Edits to a minibinder against a Wielerella bovis glutaredoxin family protein

The target was a glutaredoxin family protein from Wielerella bovis.

Target sequence: MKKSSIMLFISLAMFACSSEVSYKTEDVQALAQSVKAHEITLYGTADCIYCTQAKQWLNQNQFAFTDCDINNNAQCAAQFKHHQGYGTPLIVIQRHGKQHIMRNGFDSDEFLLALQSGK

Starting binder sequence: DYEPFIIEDGNTIYYLKKEGDYSYFMMKTPEGREMKIRAPAGITSPKELFKKMLEEPELFAHNYSYPVKNV

Structure prediction before any mutation:
């Protein structure tokens, strides 16, 4: 009776599920140097605290981006509606012919992953 | 009708309460992120709310934002 065979499968499956990527500061800085402002658009409002926090993170890491205020710019409002936005910030990453839309707020891990996937 | 409404992205909208001139809803992602939404008091259906959010986002611009993650 071999319990070790079952345990081996369980071990592989359980530990494989924890595959989060950890980014070094130098790797984030290299990504930021490669990004142009038109490749990242943040749709938000002036009163949006979480939009402010997302922009603070982008600025602190030296990412260029386009700040699109949907209350004060009709084209930004139309673009937000076109992307079927239903919450802010909405972040659209357009790089190397690929598009990624973050519809449920800013997550720096999702953001960095999307930038790398567009290589 | 107050039935929760699941959108195609997997998010669920729940009716919370009516207070004064407003109705309040919660949108929750499958991962558990939450956004509280304020709407005119005449809207009490999560499905009607979502339709209105898509059709007239300017009515909701100050009332729906998602907390940041990993910042």
């Amino acid at each position: 009776m071999k319990k070790s065979s079952i345990m081996l499968f369980i071990s592989l499956a359980m530990f494989a599920c924890s595959s989060e990527v950890s980014y070094k500061t130098e790797d984030v800085q290299a990504l930021a140097q490669s990004v142009k402002a038109h490749e990242i658009t943040l749709y938000g409002t002036a009163d949006c605290i979480y939009c402010t926090q997302a922009k603070q993170w982008l600025n602190q890491n030296q990412f260029a981006f386009t700040d699109c205020d949907i209350n004060n710019n009709a084209q930004c409002a139309a673009q937000f509606k076109h992307h079927q936005g239903y919450g802010t910030p909405l972040i659209v990453i357009q790089r190397h012919g690929k598009q990624h839309i973050m519809r449920n707020g800013f997550d720096s891990d999702e953001f960095l992953l999307a930038l790398q996937s567009g290589k | 009708d107050y039935e929760p409404f699941i959108i195609e992205d997997g998010n669920t909208i729940y009716y919370l309460k009516k207070e004064g001139d407003y109705s309040y809803f919660m949108m929750k992602t499958p991962e558990g992120r939450e956004m509280k939404i304020r709407a005119p008091a005449g809207i009490t259906s999560p499905k009607e709310l979502f339709k209105k959010m898509l059709e007239e986002p300017e009515l909701f611009a100050h009332n729906y934002s998602y907390p940041v993650k990993n910042v």

All structures and binding effects described here were computed, not measured.

The first candidate carried D9E, at a binder loop residue that hydrogen-bonded to target Y86. With this edit, the binder ended up with better predicted binding. E9 formed a salt bridge with target R103, probably because the extra methylene brought its carboxylate within reach. This candidate became the parent, the design on which further edits were made.

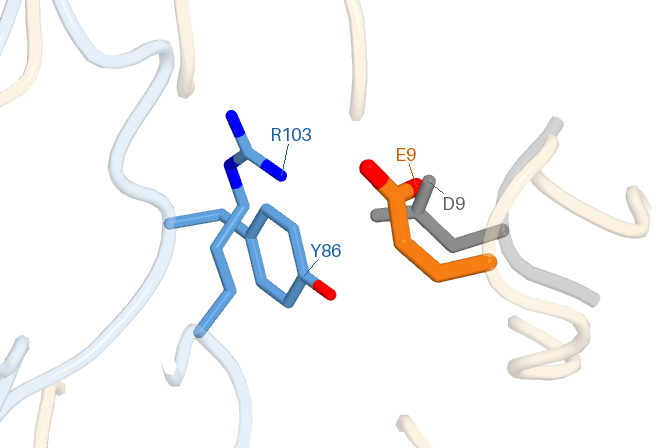
D9E is shown with the old side chain gray, the new one orange, and target Y86 and R103 blue. These views use one predicted model apiece and draw its polar contacts as dashes; a bond that most other predictions lack is treated as absent in the text.

Y66D changed a loop tyrosine that lay against target Y86, G87, N104 and G105 and shared a backbone hydrogen bond with target T88. The modelled result was a large loss of binding. The binder could not be placed reliably, suggesting that a small, charged side chain was a poor substitute for the ring.

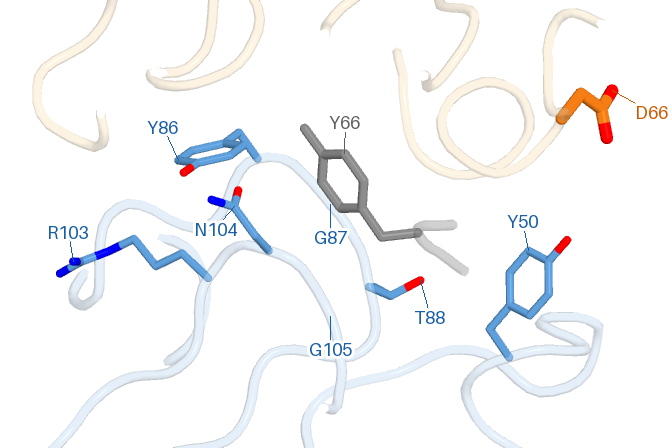
Y66D is overlaid on the parent's pose near target Y86, G87, N104 and G105.

M27W replaced a third-strand methionine that touched target Y86. The variant was predicted to lose much of its affinity. No dependable binding arrangement emerged, perhaps because the rigid indole could not fit where flexible methionine had.

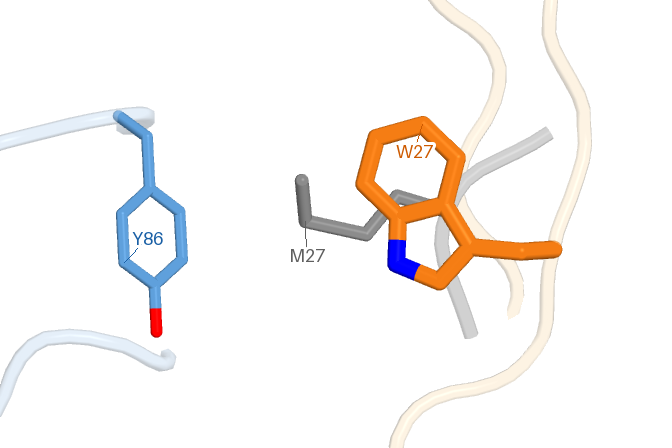
M27W is overlaid on the parent's pose beside target Y86.

Y64F removed the hydroxyl from a loop tyrosine that contacted target F80, Y86, G87 and T88 and hydrogen-bonded through its backbone to T88. The edit was expected to weaken binding severely. The complex became uncertain, which the parent's contacts did not explain, since they included no hydrogen bond from that hydroxyl.

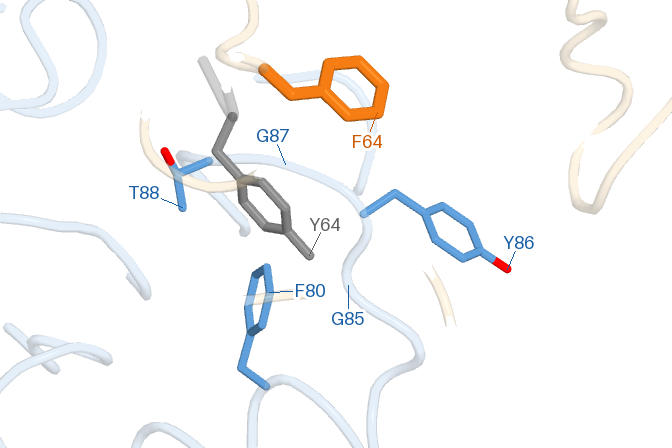
Y64F is shown with target F80, Y86, G87 and T88.

Y66F took the hydroxyl off the binder tyrosine lying across target Y86, G87, N104 and G105. Swapped into the parent, it boosted computed binding and was kept. F66 preserved those contacts and the backbone bond to target T88, while binder N11 regained a hydrogen bond to target Y86 that had disappeared with D9E. Together with Y66D, this suggested that the patch rewarded a nonpolar ring and had no need of a polar tip.

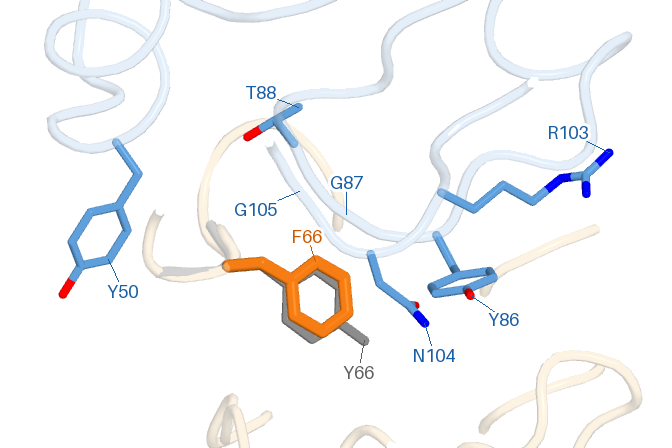
Y66F is shown among target Y86, G87, T88, N104 and G105.

E55R reversed the charge of a first-helix residue whose backbone hydrogen-bonded to target K81. The binder ended up binding far worse in the prediction. R55 retained that bond, so the contacts left the loss unexplained.

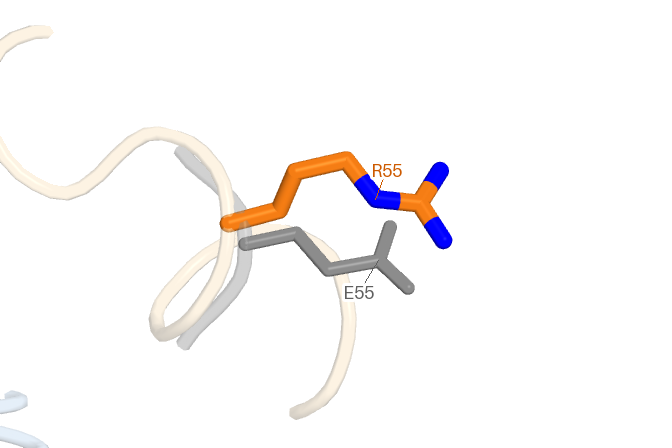
E55R is shown with no target residue near enough to draw.

F50L shortened a first-helix side chain that rested on target Y86. The predicted result was a steep loss of binding. L50 made no consistent contact with the target, so leucine, though hydrophobic, apparently lacked the reach or flat face needed to meet the tyrosine.

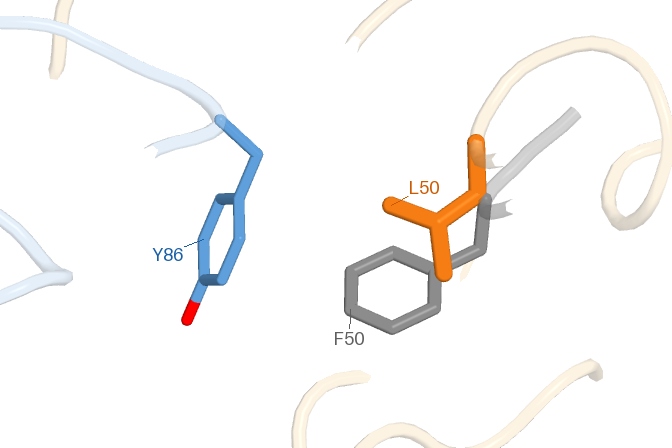
F50L is shown beside target Y86.

Y64N replaced the loop tyrosine whose only steady contact in the current parent was a backbone pairing with target T88. The variant was predicted to gain affinity and became the parent. N64 kept that pairing, made a further bond from its backbone to T88, and hydrogen-bonded to the backbone of target Y86, although binder M53 and V68 lost touch with target Y86 and A54, respectively. The short amide probably suited the target's main chain. Given Y64F, polarity seemed more useful here than a ring.

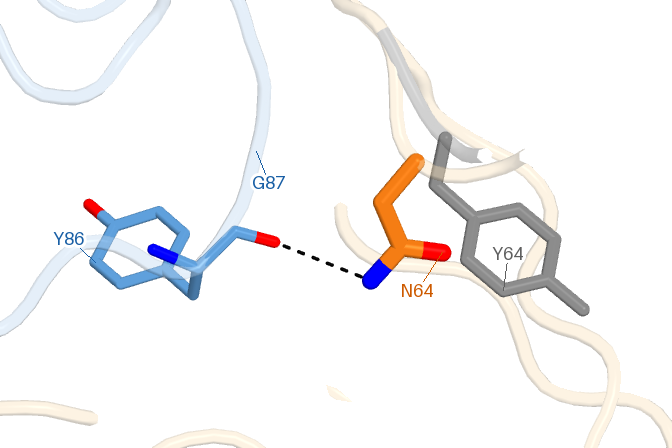
Y64N is shown with target Y86 and G87.

The next candidate combined R33S and N63Q. Binder R33, in the fourth strand, hydrogen-bonded to the backbone of target N104 and F106, while binder N63, in the second helix, had no lasting target contact. The pair was expected to improve binding, and both edits were carried forward. Neither new residue touched the target steadily. Elsewhere, binder S65 met target Y50 and the M53 and V68 contacts returned, while a few others faded, including the bond from binder N11 to target Y86. The interface may have settled differently, but neither edit could be credited alone.

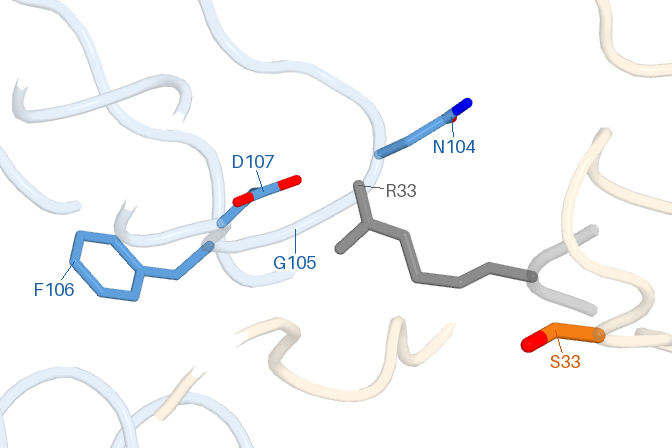
R33S is shown near target N104, G105, F106 and D107.

E9T and F60M were made together. Binder E9 touched target Y86 and formed the salt bridge with target R103, while F60, in the binder's second helix, only grazed Y86. Introduced into the parent, the edits greatly impaired modelled binding. T9 still touched R103, but without the salt bridge. M60 settled against Y86, while binder I7, F50 and L54 lost contact with it. Either the missing charge or the disturbed packing could have been responsible.

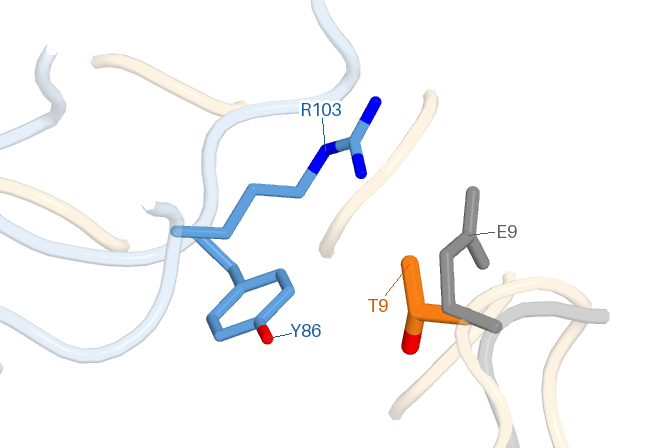
E9T is shown near target Y86 and R103, with the parent overlaid on the variant's pose.

N11Q lengthened a second-strand residue that hydrogen-bonded to target N104. Predicted binding ended up much worse. Q11 bonded to both target Y86 and N104, but binder E9 lost its packing and salt bridge with target R103. The added hydrogen bond seemed to come at the cost of a more valuable interaction.

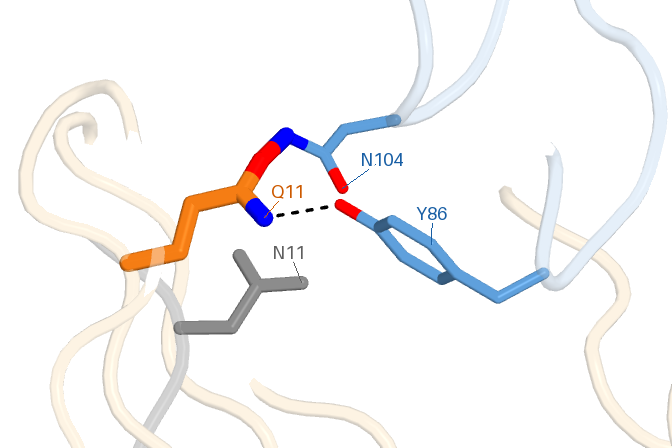
N11Q is shown with target Y86 and N104.

A61S and F66E changed a second-helix alanine touching target F80 and the loop ring covering target Y86, G87, N104 and G105. The computed result was a large loss of binding, and no reliable complex was obtained. An acid at binder position 66 echoed Y66D and was a plausible cause, though the serine could also have contributed.

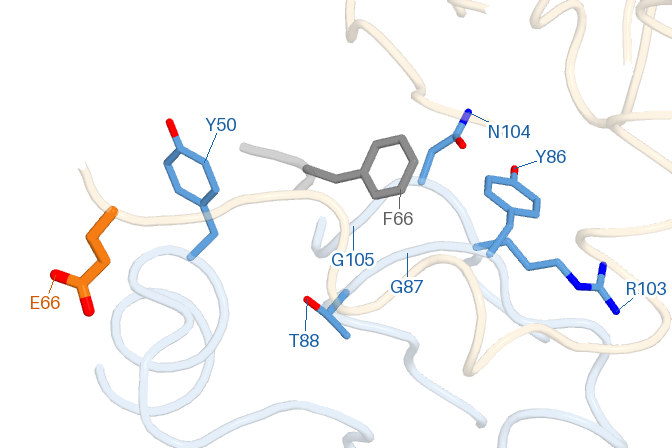
F66E is overlaid on the parent's pose near target Y86, G87, N104 and G105.

E55K put lysine at the helical position whose backbone bonded to target K81. The variant was predicted to keep roughly the parent's affinity and was not adopted. The backbone bond persisted, and target Y86 gained a hydrogen bond from binder N11 while losing contact with binder M53. Since lysine was tolerated, charge reversal alone seemed unlikely to explain E55R.

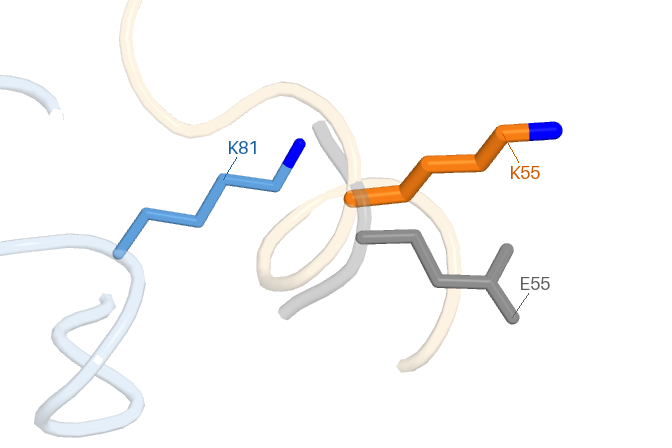
E55K is shown beside target K81.

N11M and A61S replaced the asparagine bonded to target N104 and the alanine against target F80. The combination was expected to weaken binding sharply, and the binder's placement became uncertain. Removing a hydrogen-bonding amide and adding a hydroxyl at a nonpolar contact could each have hurt, but their effects were not separated.

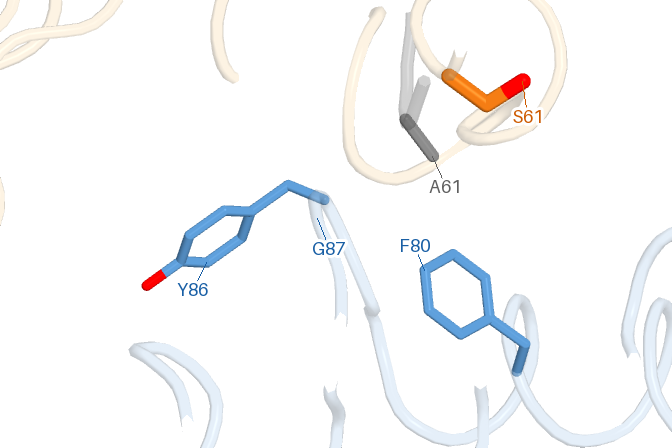
A61S is overlaid on the parent's pose near target F80, Y86 and G87.

N11D and A61Y changed the same binder partners of target N104 and F80. Placed in the parent, they heavily impaired predicted binding. D11 scarcely reached N104, while Y61 left F80 to lie against target T45 and I70 and hydrogen-bond to target N71. The binder shifted, and its K69 lost a bond to the backbone of target N104. The bulky tyrosine may have forced the move, though the aspartate could not be excluded.

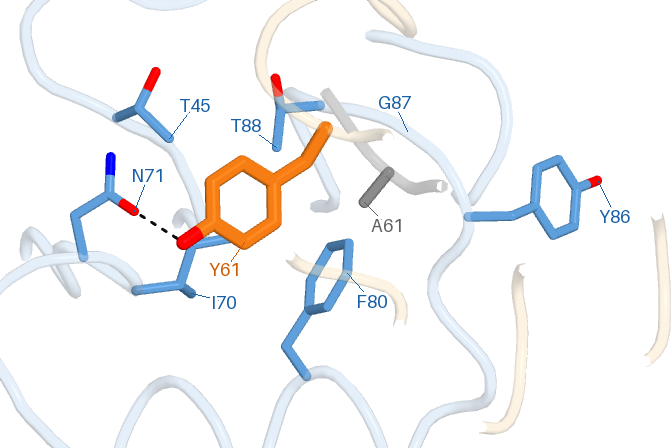
A61Y is shown with target T45, I70, N71 and F80.

T29V exchanged a hydroxyl for a methyl on a third-strand residue that just brushed target N104. The binder ended up with far poorer computed binding. Binder V29 and M35 now touched target Y86, among other new contacts, but binder I7 left Y86 and binder E9 lost its salt bridge with target R103. As with N11Q, new contacts apparently failed to make up for those displaced.

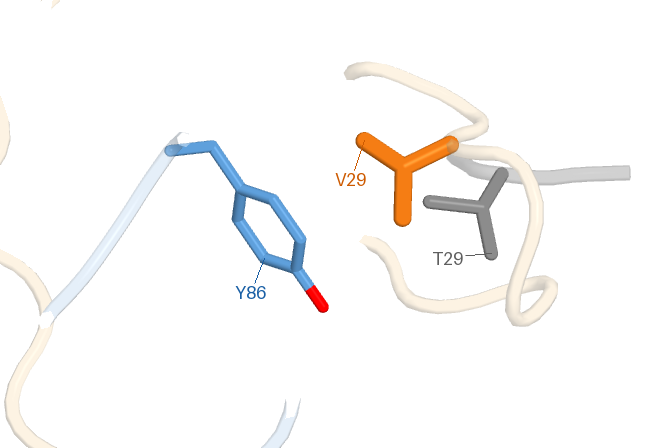
T29V is shown beside target Y86, with the parent overlaid on the variant's pose.

T29K put a long, charged side chain in place of the same threonine at the edge of target N104. The predicted result was a large loss of binding. K29 found no steady partner on the target, and although binder E9 gained contact with N104, binder K69 lost its bond to that residue's backbone. With valine also disfavored, threonine may have helped hold the neighboring side chains in position.

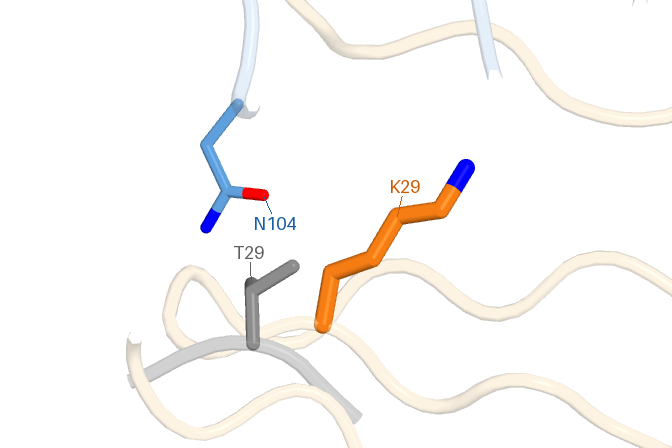
T29K is shown beside target N104.

The best design overall carried D9E, R33S, N63Q, Y64N and Y66F. It was predicted to bind far better than the starting binder, and its interface was modelled with confidence.

Final binder sequence: DYEPFIIEEGNTIYYLKKEGDYSYFMMKTPEGSEMKIRAPAGITSPKELFKKMLEEPELFAHQNSFPVKNV

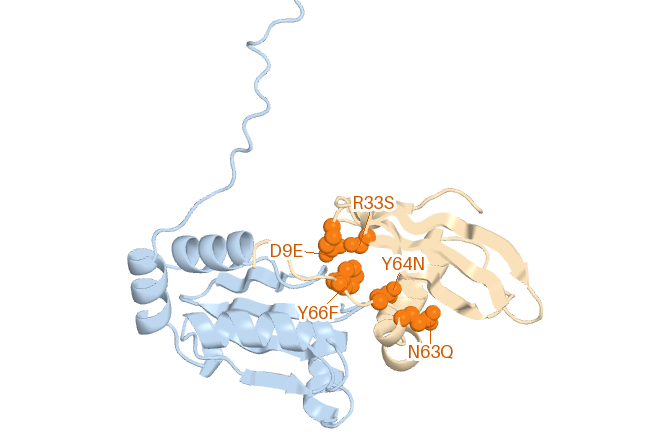
The final complex is shown with the target pale blue, the binder pale orange, and side chains that differ from the start as orange spheres.

The predictions favored a binder that surrounded target Y86 with hydrophobic side chains, here I7, M27, F50, M53, L54 and F66. Among the residues tried on the binder, they preferred phenylalanine at 50 and 66, methionine at 27 and threonine at 29. They also favored polar groups of particular lengths: glutamate at 9 to reach target R103, asparagine at 11 for target N104, and asparagine at 64 for the backbone of target Y86. Binder P57 and the small A61 met target F80, although position 61 was only varied in paired edits. The binder's backbone paired with target T88 at positions 64 and 66, and with target F106 and S108 at position 69. In the unedited tail, nonpolar P67, V68 and V71 covered target Y50, A54 and W57.

The predictions argued against acids at binder position 66, tryptophan at 27, leucine at 50, phenylalanine at 64, glutamine at 11, arginine at 55, and valine or lysine at 29. They also disfavored edits that gained new contacts while giving up the salt bridge to target R103.